# Fitting a nanobody to a RelE/ParE family toxin

The starting design is a nanobody whose three binding loops, CDR1 to CDR3, sit against a type II toxin-antitoxin system RelE/ParE family toxin from Bacillota. All structures and outcomes here are computed predictions, not laboratory measurements.

Target: MKVLVDQSVFLFLKENKISISKEIKEIISSLKNFPKMYPRIANDDSIRHFFIKNIEFGYMIDEDKIIIADCKFTKSNKTLKIKRYLNKLTNR

Starting design: EVQLVESGGRLVRTGGSLRLSCAASGYTSSSGQVGWFRQAPGKEREVVAAISALDGSTWYADSVKGRFTISRDNAKNTVYLQMNSLKPEDTAVYYCARQRLWSVDGMSEDLVDYWGQGTQVTVSS

Numbering is sequential along each chain, not by an antibody scheme. Residues belong to the binder unless marked as the target's.

CDR3 lies along a target strand. Its Arg100 and Trp102 form backbone hydrogen bonds with target Gln7 and Val5, Leu101 and Leu111 cover target Leu4, and Asp105 pairs with target Lys32. CDR1 and CDR2 meet at target Phe10, on a helix, while Asp55 pairs with target Lys25.

## Around target Gln7 and Phe10

Problem: Gly32 in CDR1 grazes target Gln7, and Trp102 rests against target Val5 and Ile28. Is the G32P/W102F mutant predicted to bind worse than the starting design?

Solution: No, it is predicted to bind better, and becomes the best design so far. Pro32 lies against target Gln7 and Phe10, although Ser31 loosens from that glutamine. Phe102 keeps its hold on target Val5 and trades target Ile28 for Phe10. Both new rings may suit this aromatic patch, but their contributions cannot be separated.

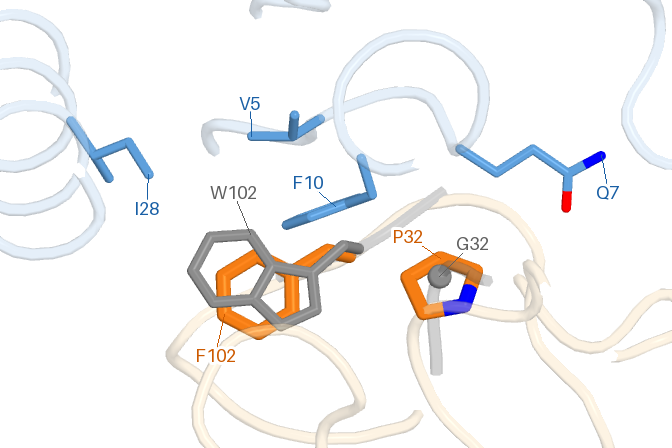
G32P and W102F beside target Val5, Gln7, Phe10 and Ile28, with old side chains gray, new ones orange and target residues blue. These views use one predicted model apiece and draw its polar contacts as dashes; the text follows the consensus of the predictions, so the two can differ.

Problem: Ser31 now only brushes target Gln7, while Arg100 forms a salt bridge with target Asp6. How does S31T/R100D compare with the best design so far in predicted affinity?

Solution: It falls short. Thr31 makes no lasting contact, and Leu54 leaves target Ser21. Asp100 keeps the backbone bond but pairs with target Lys88 instead. An acid near target Asp6 may be unwelcome.

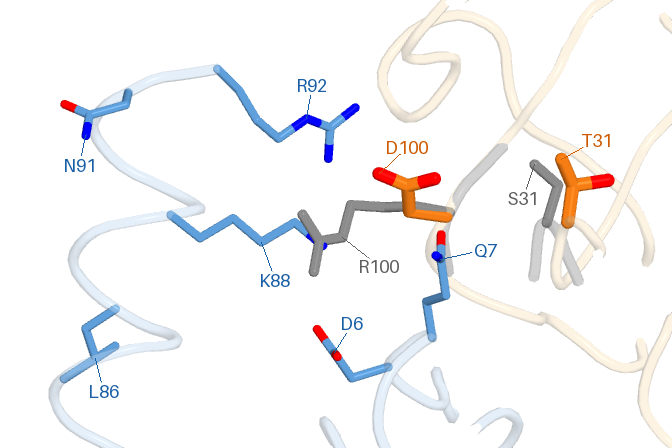
R100D and S31T with target Asp6, Gln7 and Lys88.

Problem: Leu54 in CDR2 touches target Phe10, Ser21 and Lys25, Phe102 touches target Val5 and Phe10, and Asp110 in CDR3 has no steady partner. How would L54M/F102V/D110S change engagement with the target?

Solution: Predicted engagement weakens greatly. The binder cannot be placed reliably, so there are no contacts to interpret. Valine may be too small to replace the ring at 102, though the other mutations could contribute.

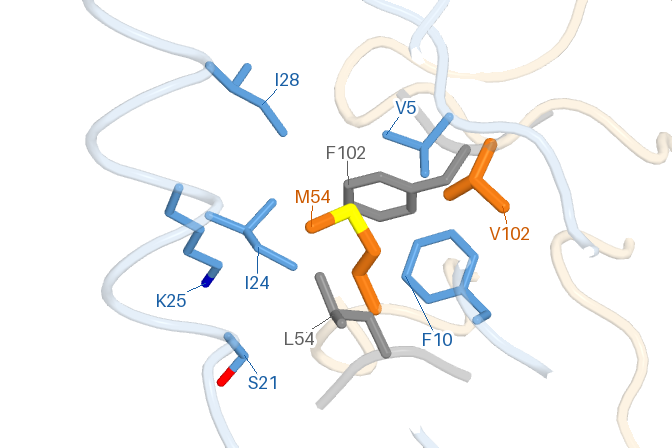
F102V and L54M with target Val5, Phe10, Ser21 and Lys25.

Problem: Phe102 sits on target Val5 and Phe10, and Val104 on target Ile28. Is F102W/V104F expected to be a stronger or weaker binder than the best design so far?

Solution: A weaker one, by prediction. Trp102 adds contact with target Ile28, and Phe104 with target Lys25. Two enlarged side chains may crowd the same stretch of helix, so more contact need not mean better fit.

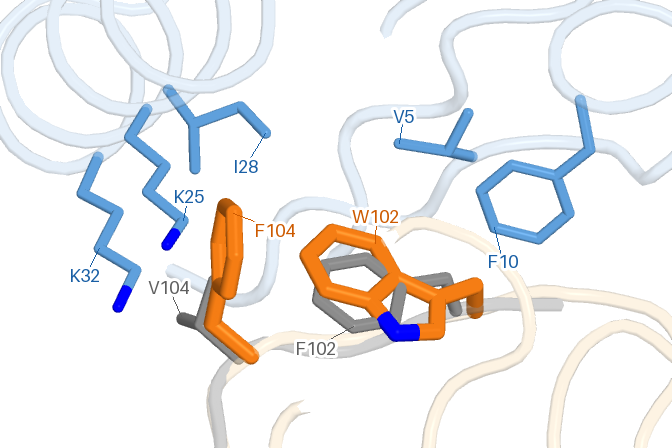
F102W and V104F with target Val5, Phe10, Lys25 and Ile28.

Problem: Pro32 lies against target Gln7 and Phe10, while Asp110 has no regular contact. Is P32T/D110W predicted to bind worse than the best design so far?

Solution: Yes, far worse. No dependable binding arrangement emerges, so contacts cannot show whether the lost proline, the bulky tryptophan or both are responsible.

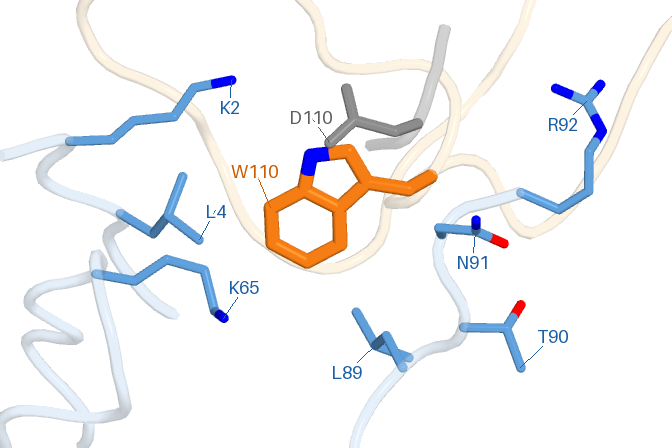
D110W with target Lys2, Leu4, Lys65 and Arg92.

Problem: P32T/D110E replaces the same two residues, this time keeping an acid at 110. How does its predicted affinity compare with that of the best design so far?

Solution: It is lower. Glu110 gains a salt bridge to target Lys2 and a backbone hydrogen bond to target Arg92. However, Thr32 misses target Phe10, and Leu54, Asp55 and Arg98 lose their respective links to target Ser21, Lys25 and Gln7. Proline's rigidity may help seat the neighbouring loops.

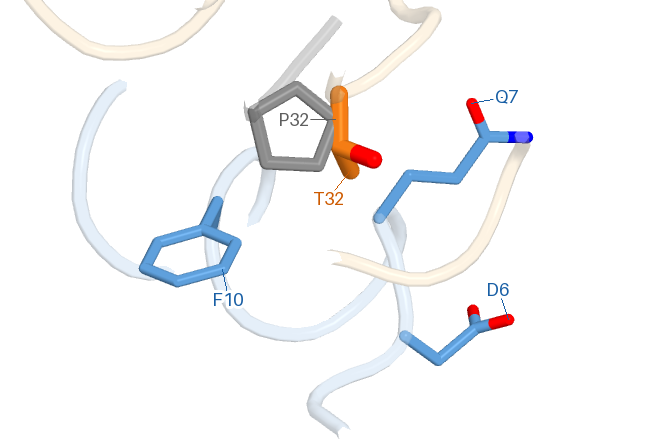
P32T with target Asp6, Gln7 and Phe10.

## CDR3 and the target's first strand

Problem: Tyr114, at the end of CDR3, has no steady contact with the target. How would Y114P change engagement?

Solution: It weakens predicted engagement. Pro114 has no steady partner either, so contacts do not explain the result. Proline might distort the base of the loop.

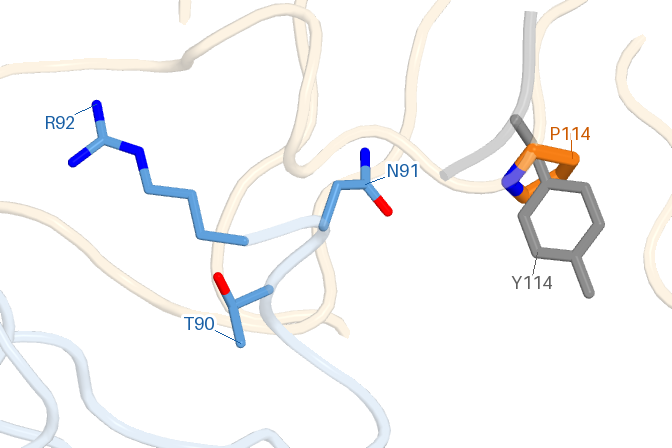
Y114P with target Thr90, Asn91 and Arg92.

Problem: Arg100 pairs with target Asp6 and bonds backbone to backbone with target Gln7. Which better describes R100Q, a stronger or a weaker predicted binder than the best design so far?

Solution: A weaker one. Gln100 leans on target Gln7 but makes neither bond. Together with the Asp100 mutant, this suggests that a positive charge facing target Asp6 helps anchor the loop.

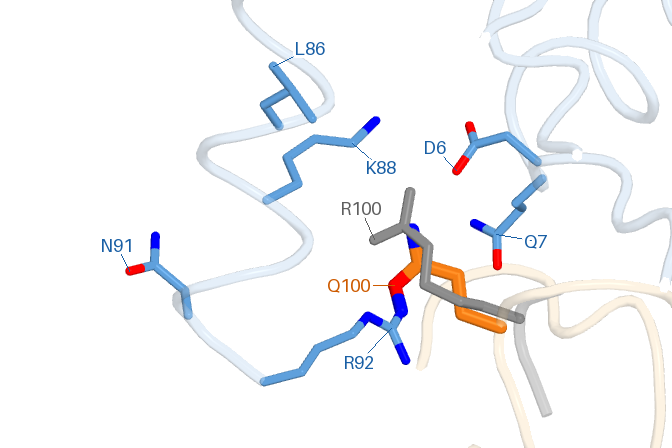
R100Q with target Asp6 and Gln7.

Problem: Leu101 rests on target Leu4 and Asp6. Is L101F predicted to bind worse than the best design so far?

Solution: No, predicted binding improves, and the mutation is carried forward. Phe101 keeps those contacts and also reaches target Val5 and Leu89. Its broad, flat ring probably covers the strand more fully.

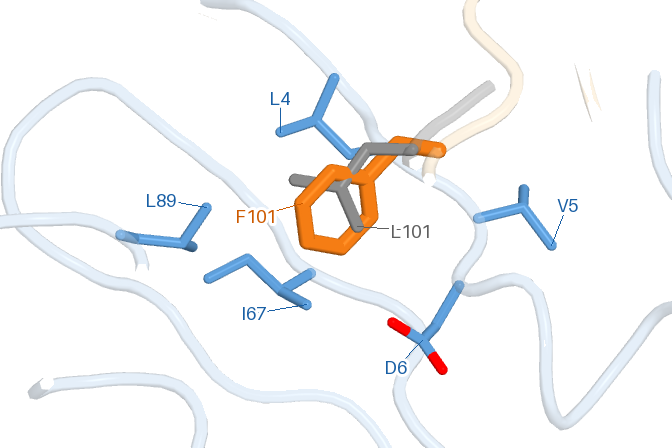
L101F with target Leu4, Val5, Asp6 and Leu89.

Problem: Arg98 hydrogen-bonds to target Gln7, Phe101 covers the strand, and Phe102 touches target Val5 and Phe10. How does R98G/F101W/F102W compare with the best design so far in predicted affinity?

Solution: It falls short. Gly98 loses the hydrogen bond, Trp101 exchanges target Leu89 for Ile67, and Trp102 shifts from target Phe10 to Lys25 and Ile28. The missing bond or either larger ring could be to blame.

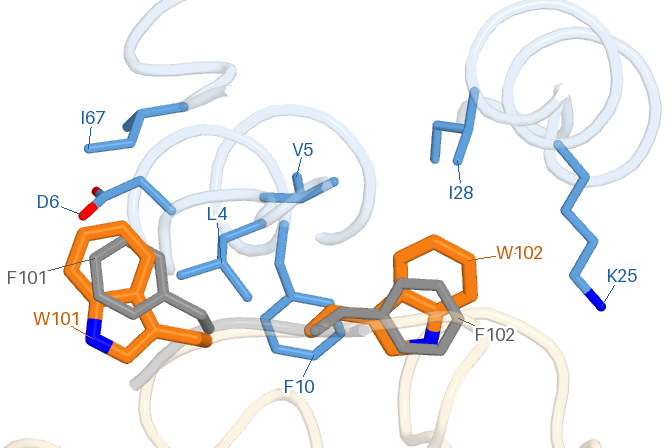
F101W and F102W with target Leu4, Val5, Phe10, Ile28 and Ile67.

Problem: Leu111 lies against target Leu4. How would L111E change engagement?

Solution: Predicted engagement weakens. Glu111 still touches target Leu4 and adds a salt bridge to target Lys65. That pairing may not repay the cost of drawing a charge out of water beside a nonpolar side chain.

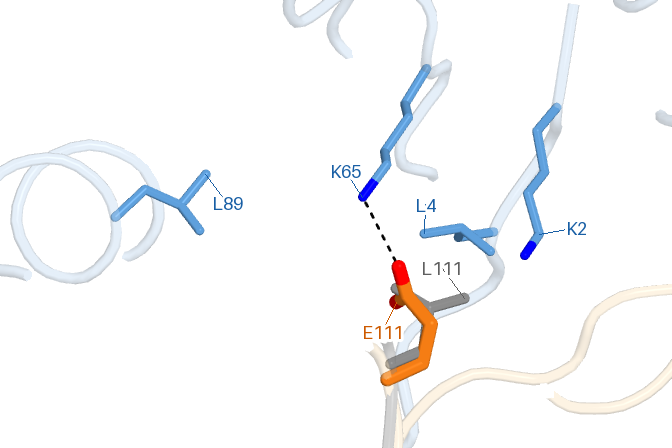
L111E with target Lys2, Leu4 and Lys65.

Problem: Phe102 contacts target Val5 and Phe10, Ser103 skims target Lys2 through Leu4, and Ser108 hydrogen-bonds to target Lys2. Is F102R/S103D/S108G expected to be a stronger or weaker binder than the best design so far?

Solution: A far weaker one, by prediction. With no trustworthy placement, the cause is uncertain. New charges beside a nonpolar patch and the loss of Ser108's hydroxyl are both plausible.

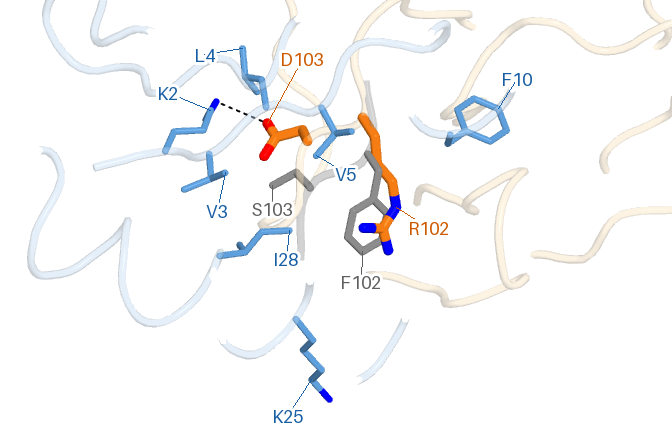
F102R and S103D with target Lys2, Leu4, Val5 and Phe10.

## The target's helical face and adjoining strand

Problem: Leu54 and Phe102 both touch target Phe10, and Asp105 pairs with target Lys32. Is L54V/F102A/D105Q predicted to bind worse than the best design so far?

Solution: Yes, much worse, and the binder finds no convincing position. Shrinking two nonpolar side chains while removing a charge may strip away too much support, though no single mutation can be blamed.

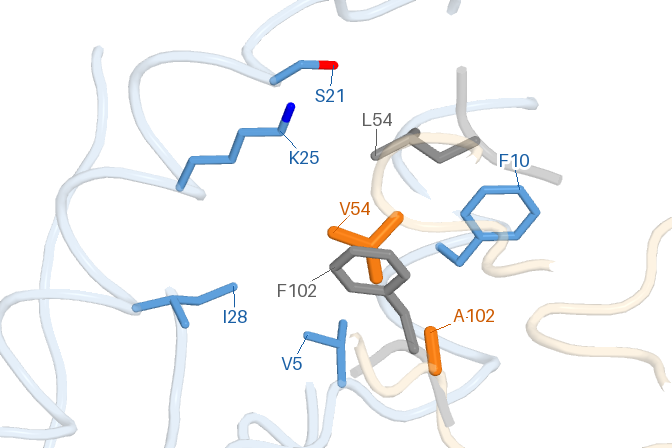
F102A and L54V with target Val5, Phe10 and Ile28.

Problem: Leu54 touches target Phe10, Ser103 skims the strand, and Val104 meets target Ile28. How does L54M/S103T/V104L compare with the best design so far in predicted affinity?

Solution: It comes out ahead, and all three mutations are kept. Met54 stays on target Phe10, Thr103 settles against target Leu4, and Leu104 spans target Lys25 and Ile28. Ser57 also gains a hydrogen bond to target Lys25. Together, these modest changes probably fill gaps without crowding.

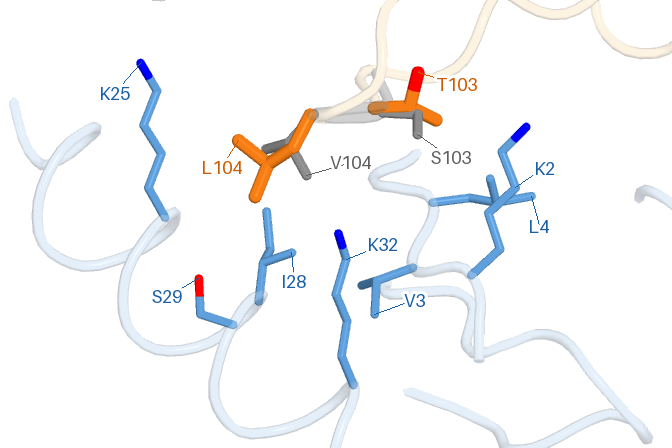
V104L and S103T with target Leu4, Lys25 and Ile28.

Problem: Met54 rests on target Phe10, and Leu111 on target Leu4. How would M54F/L111E change engagement?

Solution: Predicted engagement drops sharply. Phe54 additionally reaches target Leu13, Ser21 and Ile24, Glu111 pairs with target Lys2, and Thr103 and Asp105 gain strand contacts. Yet Asp55, Ser57 and Arg100 lose their respective contacts with target Ser21, Lys25 and Tyr85. The new ring and charge may shift how the binder sits.

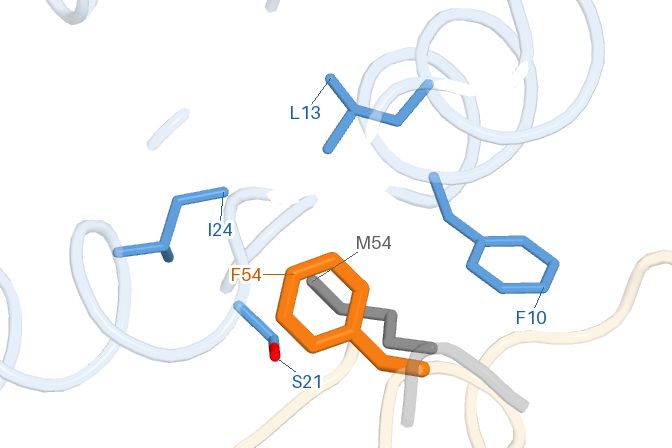
M54F with target Phe10, Leu13, Ser21 and Ile24.

Problem: Now L111E alone replaces the leucine on target Leu4, with Met54 retained. Is this mutant a stronger or weaker predicted binder than the best design so far?

Solution: A weaker one. Glu111 bridges target Lys2 and Lys65, and Thr103 gains strand contacts, but Ser57 and Arg100 again lose target Lys25 and Tyr85. The milder decline suggests that Phe54 adds its own penalty in the preceding mutant.

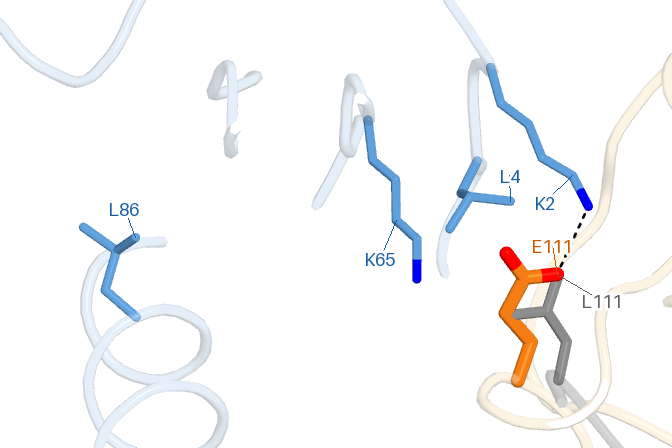
L111E with target Lys2, Leu4, Lys65 and Leu86.

Problem: Phe101 now covers target Leu4, Val5, Asp6 and Tyr85, while Leu104 meets target Lys25 and Ile28. Is F101R/L104F predicted to bind worse than the best design so far?

Solution: Yes, far worse. Arg101 forms a salt bridge with target Asp6 and trades target Tyr85 for Ile67, while Phe104 reaches nothing new. Thr103 gains a hydrogen bond to target Val3, but Asp55, Ser57 and Arg100 lose contacts. A partly buried charge at 101, crowding at 104 or both may be responsible.

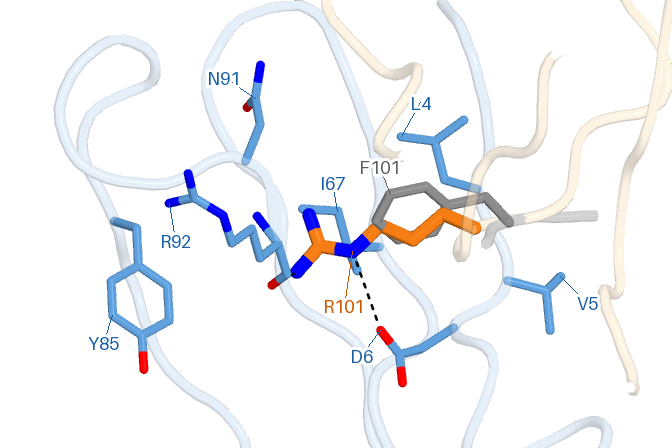
F101R with target Leu4, Asp6, Ile67 and Tyr85.

## The whole interface

The best design overall carries G32P, L54M, L101F, W102F, S103T and V104L. It is predicted to bind far better than the starting design, with moderate confidence in the modelled interface.

Final design: EVQLVESGGRLVRTGGSLRLSCAASGYTSSSPQVGWFRQAPGKEREVVAAISAMDGSTWYADSVKGRFTISRDNAKNTVYLQMNSLKPEDTAVYYCARQRFFTLDGMSEDLVDYWGQGTQVTVSS

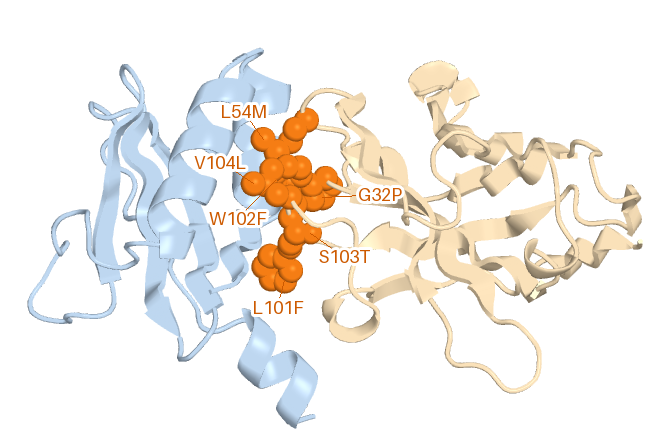
The final complex, with the target pale blue, the binder pale orange and side chains that differ from the start as orange spheres.

The predictions favor a CDR3 whose backbone bonds to target Val5 and Gln7, with Arg100 facing target Asp6 and Phe101 covering the strand. Single mutations support both choices, along with keeping Leu111 on target Leu4. Combined mutations point to phenylalanine at 102, proline at 32 and methionine at 54 around target Val5 and Phe10, with Thr103 on the strand and Leu104 on the helix. Asp55, Ser57, Arg98, Asp105 and Ser108 supply the surrounding polar links.

The predictions disfavor glutamate at 111, despite its salt bridges, and proline at 114. Mutants with a small or charged residue at 102, tryptophan at 101 or 102, arginine at 101, or phenylalanine at 54 or 104 also fare worse, though always alongside other mutations. Overall, they favor close-fitting nonpolar side chains and preserved polar anchors over extra bulk or new charges.